Changing a minibinder against Small ubiquitin-related modifier

The target is Small ubiquitin-related modifier: MSDEKKVGETEHINLKVLGQDNAVVQFKIKKHTPLRKLMNAYCDRAGLSMQVVRFRFDGQPINENDTPTSLEMEEGDTIEVYQQQTGGGSIIVAFY

The starting binder is: SLEELKVFVRDSLRIGLDNALANGSSIKREALFLIKFAFEDAPESERPVYDETMAFLSSLPENITEEEYRAAMDDFLPKIYALIDSLPQ

Structure prediction before any mutation:
Amino acid sequence: MSDEKKVGETEHINLKVLGQDNAVVQFKIKKHTPLRKLMNAYCDRAGLSMQVVRFRFDGQPINENDTPTSLEMEEGDTIEVYQQQTGGGSIIVAFY
Amino acid sequence: SLEELKVFVRDSLRIGLDNALANGSSIKREALFLIKFAFEDAPESERPVYDETMAFLSSLPENITEEEYRAAMDDFLPKIYALIDSLPQ
């Protein structure tokens, strides 16, 4: 046996979400689950709207269908949350 | 596996506590939140585990302390492990 903890049983990963206030919230998520689930849950917990925030990993935007596996995330990796900048009238967020 | 489910429940309850301590928020609220998140995609066969874990958390005092929560977990975990062992395969 290669590991007391069954190496093949690592279907979940712990991720950290770092907000602009430097608060960190940890999540346990399946490696193949769309990160949309995590992003929605974070926003719900933080009282934020998905419309006004953006999530990044290694400086790259996270798309709703990305997964921990597709972005090659590892245990303890950090996702960063930023408020969407609305300067210059990029006014997609002007949805009534 | 059933053993993976036991670890998953224990770890999720622990992460809920850790989030509460890190953010100065309610332990009960964070634990409930994380268990709901953790079981969102769970198969129907695991629903009894979710229901029992949510009932456990819901019964806790709103102002439960870290020490009280750890003690409650120590009491709860053997009960939920027995339930998990009883699940049909």

Every structure here is generated by a model, and every effect on binding is predicted from those structures, not measured.

Q: What happens when the binder takes S12→R/E30→D, in its first and second helices respectively?

A: Predicted affinity is higher, and this becomes the baseline. S12 only grazed target K28, whereas R12 lies against it despite their like charges, hydrogen-bonds to its backbone and forms a salt bridge with target E9. The shorter D30 preserves a salt bridge to target R45. The binder shifts, loosening F8 from target H12 and K28, and D11 from K28. Neither change can be credited alone.

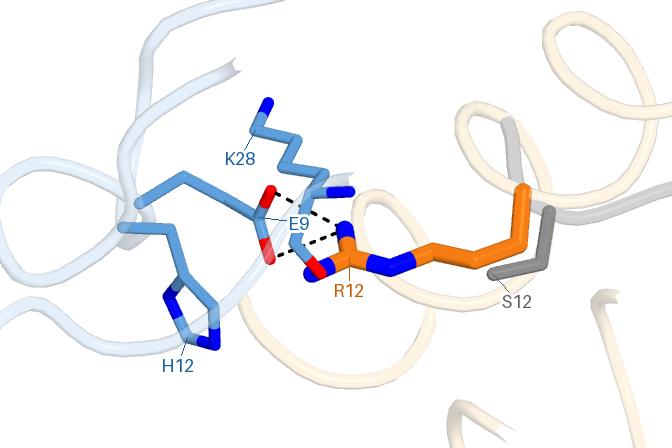
S12→R near target E9, H12 and K28, with the old side chain gray, the new one orange and target residues blue. Dashes in these pictures mark polar contacts in a single prediction; only those that persist from model to model count as bonds in the text.

Q: What about E40→M, in the loop after the binder's second helix?

A: Predicted affinity is much lower, so E40 stays. The glutamate brushed target K37, while methionine finds no lasting partner. Removing a negative charge near a lysine may matter, but so faint a contact hardly explains the size of the loss.

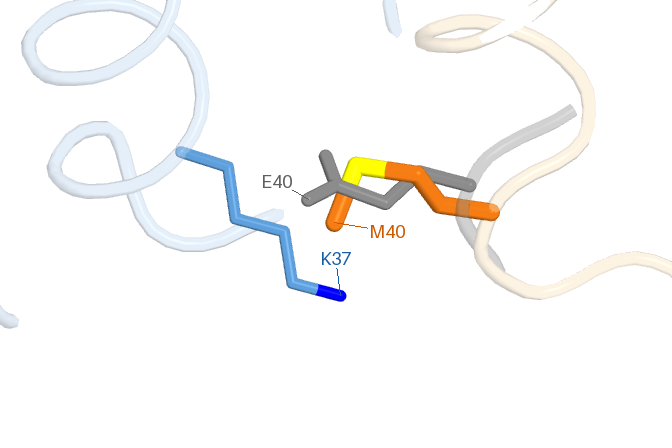
E40→M beside target K37.

Q: How does L34→Q, in the second helix, fare?

A: It gives lower predicted affinity, and the baseline holds. Leucine skimmed target Q26 and F27. Glutamine hydrogen-bonds to the backbone of Q26, and binder E40 settles against target K37. These apparent gains do not account for the result.

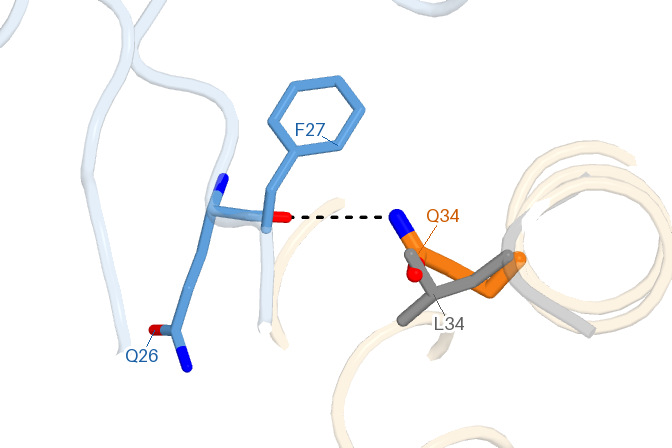
L34→Q with target Q26 and F27.

Q: Suppose that change comes with others, as F8→L/F33→I/L34→Q?

A: Now predicted affinity is higher, and all three enter the baseline. In the first helix, L8 gives up the marginal contact F8 had with target E9 and H12. In the second, F33 lay against target F27, A41 and R45, whereas the smaller I33 meets only R45. Q34 again bonds to the backbone of target Q26. Its value may depend on its neighbours, or the other changes may simply outweigh its cost.

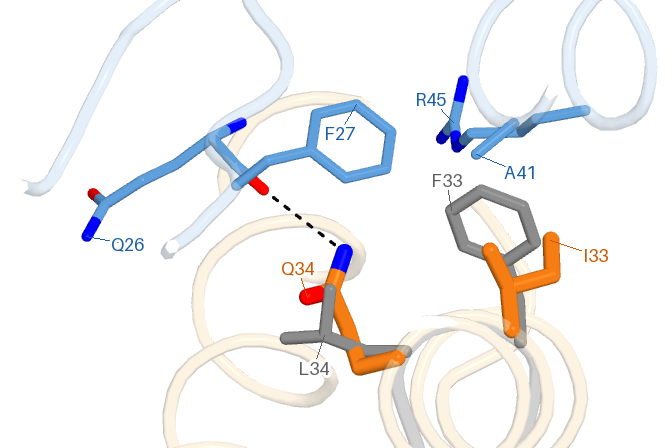
F33→I/L34→Q among target Q26, F27, A41 and R45.

Q: What follows from V9→I/D18→E, which adds a carbon to each of two first-helix side chains?

A: Far lower predicted affinity, and neither is kept. Neither original residue held a steady contact with the target, and the variant cannot be placed on it reliably, so contacts offer no explanation.

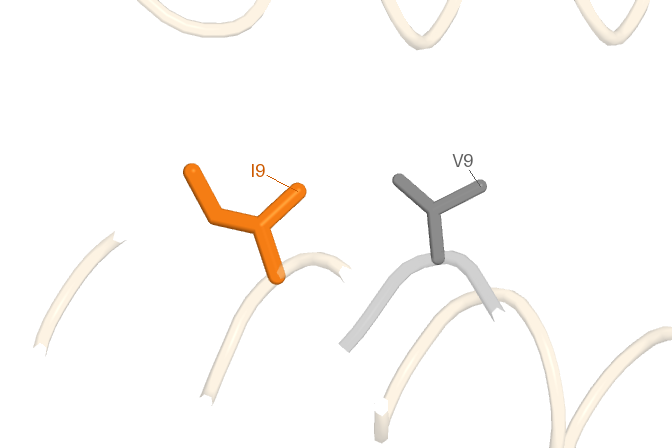
V9→I, with the variant laid onto the earlier design's pose and no target residue near enough to draw.

Q: And F37→W/E40→T, in the second helix and the loop beyond?

A: This step leaves predicted affinity much lower and is set aside. F37 nestled among target F27, I29, K37, L38 and A41, between strand and helix. Tryptophan instead lies along the target helix at N40, A41 and D44, hydrogen-bonding to D44, and binder Q34 loses its backbone bond. T40, like the glutamate, only grazes target K37. The larger ring may not fit the hydrophobic groove, though the loop change could also contribute.

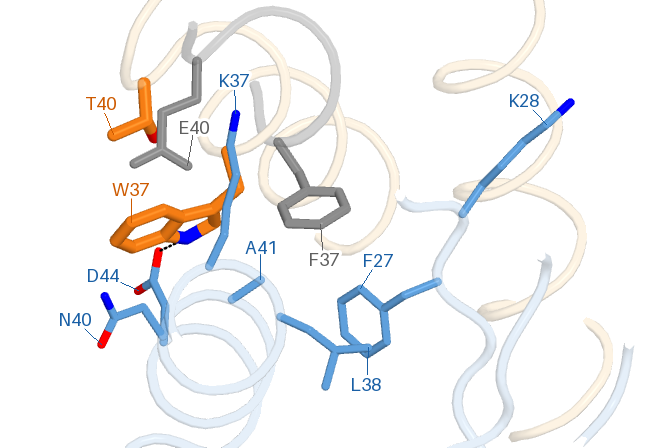
F37→W/E40→T with target F27, K28, K37, L38, N40, A41 and D44.

Q: What if I33→F restores the original residue in the second helix?

A: Predicted affinity is far lower, so I33 remains. The ring reaches target V25, F27 and A41 as well as R45, but binder S25 loses its hydrogen bond to R45. Binder N19 also trades packing against target Q26 for a bond to the backbone of V24. This step isolates position 33: in this background isoleucine is preferred, perhaps because a bulky ring disturbs the contacts around it.

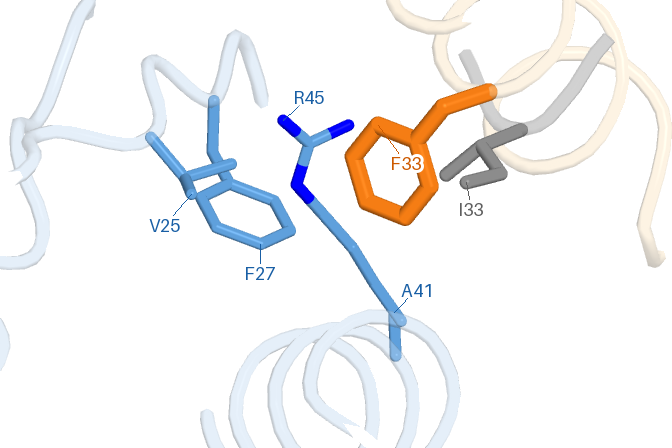
I33→F among target V25, F27, A41 and R45.

Q: How does the first helix take R12→Y?

A: Predicted affinity comes out higher, and Y12 joins the baseline. Going into this step, R12 rested against target K28, positive beside positive, without its earlier salt bridge or backbone bond. Tyrosine keeps the packing and hydrogen-bonds to the K28 backbone. The binder moves, bringing L8 against target H12 and D11 against K28. A neutral ring probably suits the lysine's hydrocarbon stem while avoiding the repulsion.

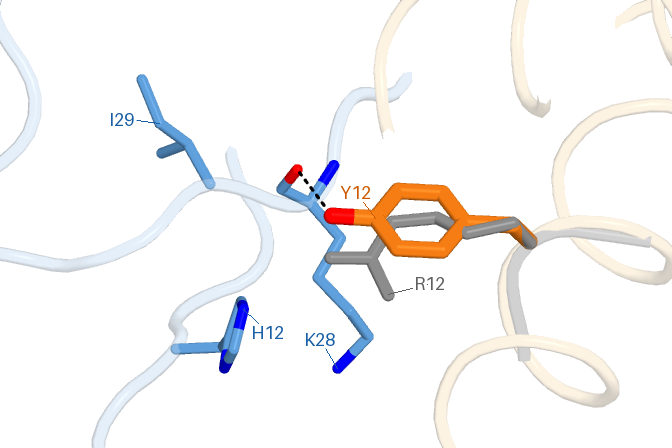
R12→Y near target H12, K28 and I29.

Q: What does I15→A do, one turn along that helix?

A: It makes predicted affinity much lower, and I15 is retained. Isoleucine covered target Q26 and K28, while alanine holds no stable contact. The binder repositions, and its L8 leaves target H12. A methyl group seems too short to reach across to this strand.

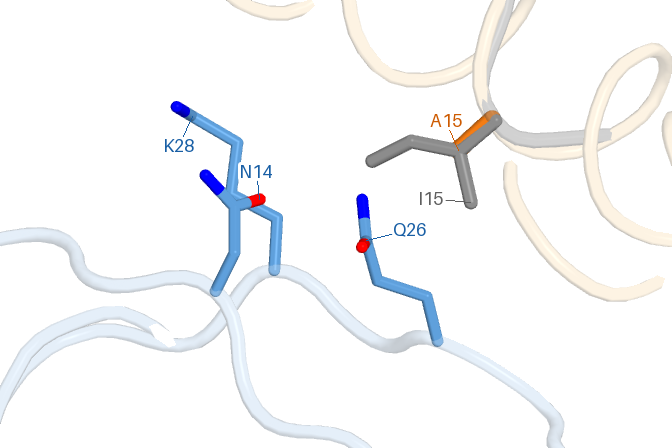
I15→A facing target N14, Q26 and K28.

Q: Another turn along, what comes of N19→Y?

A: Predicted affinity is far lower, leaving the baseline unchanged. Asparagine sat against target V25 and Q26 and hydrogen-bonded to the Q26 backbone. The tyrosine variant has no dependable modelled position, so its contacts are unknown. A small amide plausibly fits the strand's edge in a way a large ring cannot.

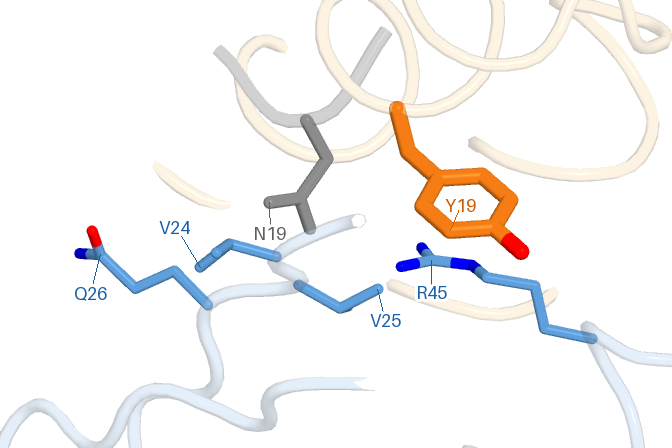
N19→Y with target V24, V25, Q26 and R45.

Q: Take L2→H/E40→W, at the start of the first helix and in the loop after the second. Which way does it go?

A: Toward lower predicted affinity, so both are dropped. Position 2 has no persistent target contact with either residue. E40 by now rests against target K37, and tryptophan does too. Losing the complementary charge may be the cost, but an effect of H2 cannot be excluded.

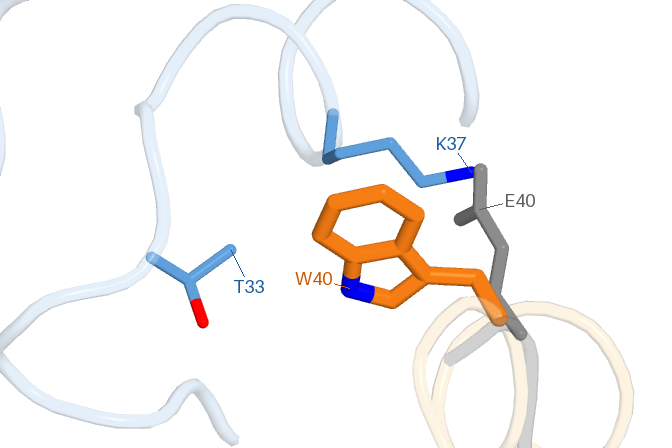
E40→W near target T33 and K37.

Q: What about a tyrosine in each of the first two helices, I15→Y/I33→Y?

A: The pair has much lower predicted affinity, and both isoleucines stay. Y15 keeps target K28 and hydrogen-bonds to N14, but lets go of Q26. Y33 touches target D44 as well as R45. The binder shifts, parting L8 from target H12. Either ring may be too bulky, which at position 33 would agree with the phenylalanine result.

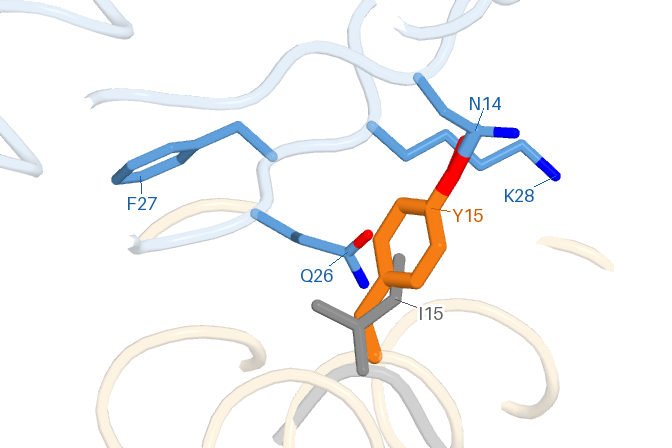
I15→Y beside target N14, Q26, F27 and K28.

Q: What is the effect of S1→Y, at the binder's amino terminus?

A: Much lower predicted affinity, so serine is kept. It made glancing contact with target S2, and tyrosine has no settled partner. That small difference leaves the large drop unexplained.

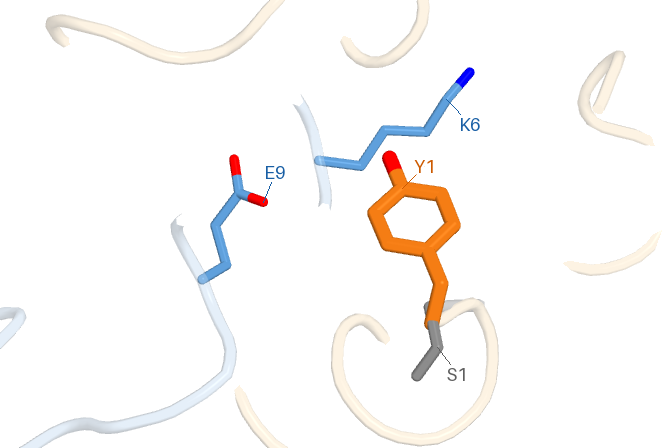
S1→Y with target K6 and E9, the old binder laid onto the new pose.

Q: How does E4→P/I33→R/F37→M, spanning the first two helices, compare with the baseline?

A: Its predicted affinity is far lower, and nothing carries forward. P4 removes a negative charge near target D3 and E11, though proline can disrupt a helix. R33 stays against target R45 and adds a salt bridge to D44. M37 retains target F27, I29 and A41 but loses K37 and L38. As the binder moves, its R29 leaves target R45, losing a backbone hydrogen bond along with a like-charge pairing. A less completely filled groove is one possible cause among several.

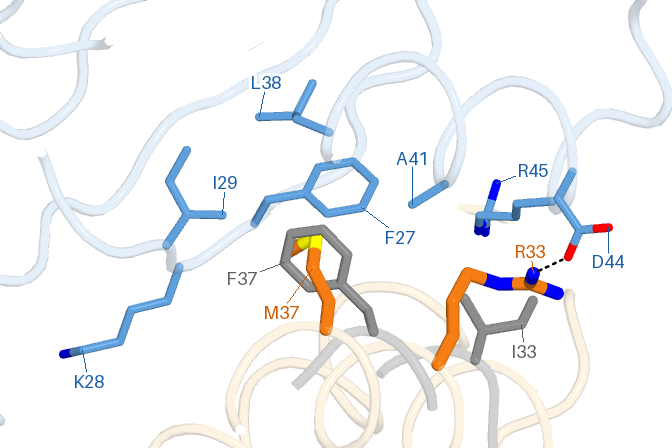
I33→R/F37→M with target F27, K28, I29, L38, A41, D44 and R45.

Q: And E3→K/I15→T, both in the first helix?

A: Predicted affinity is lower, and the baseline stands. Neither residue at position 3 engages the target steadily. T15 still meets target Q26 but no longer K28. As with alanine, reduced hydrophobic cover is a reasonable suspect, although the charge reversal is not tested separately.

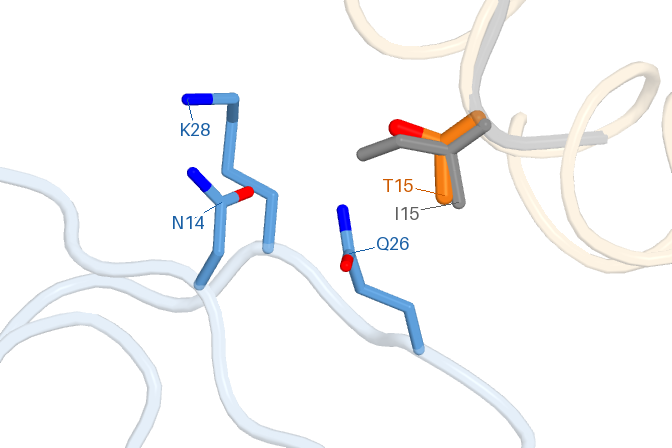
I15→T facing target N14, Q26 and K28.

Q: What happens with L2→H/N23→M/D30→Y, two changes in the first helix and one in the second?

A: Predicted affinity ends up much lower, and none is adopted. L2 had no regular partner, but N23 hydrogen-bonded to the backbone of target V24 and D30 paired with target R45. The variant's placement is too uncertain to read contacts from. Methionine lacks the amide and tyrosine the charge, so either loss could contribute.

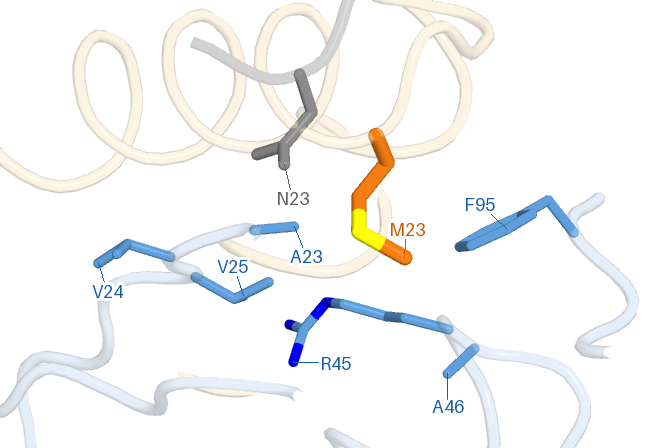
N23→M with target A23, V24, V25, R45, A46 and F95.

The best design carries F8→L/S12→Y/E30→D/F33→I/L34→Q, with a confidently modelled interface and much higher predicted affinity than the start: SLEELKVLVRDYLRIGLDNALANGSSIKRDALIQIKFAFEDAPESERPVYDETMAFLSSLPENITEEEYRAAMDDFLPKIYALIDSLPQ

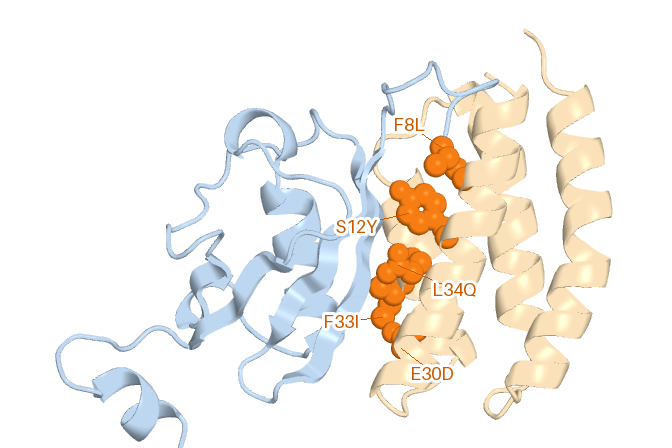
The whole final complex, with the target pale blue, the binder pale orange and side chains that differ from the start as orange spheres.

So what does this target want? Along its strand from V24 to K28, the predictions favor binder side chains that hydrogen-bond to the backbone: Y12, N19 and N23, with Q34 helpful or tolerated only in combination. Around target K28 they favor a neutral ring at binder position 12 and a medium-sized hydrophobic residue at 15, beside the salt bridge from D11.

Toward the target helix, the predictions favor phenylalanine at binder position 37 to fill the groove and a compact isoleucine at 33. Acidic binder residues complement the positive charges there, D30 at target R45, and E40 and D41 at target K37.

They argue against shrinking binder position 15, putting large rings at 19 or 33, and replacing F37 or E40, although some of that evidence comes from combined changes. Judge each new contact by what it displaces, since several variants gain contacts and still lose predicted affinity.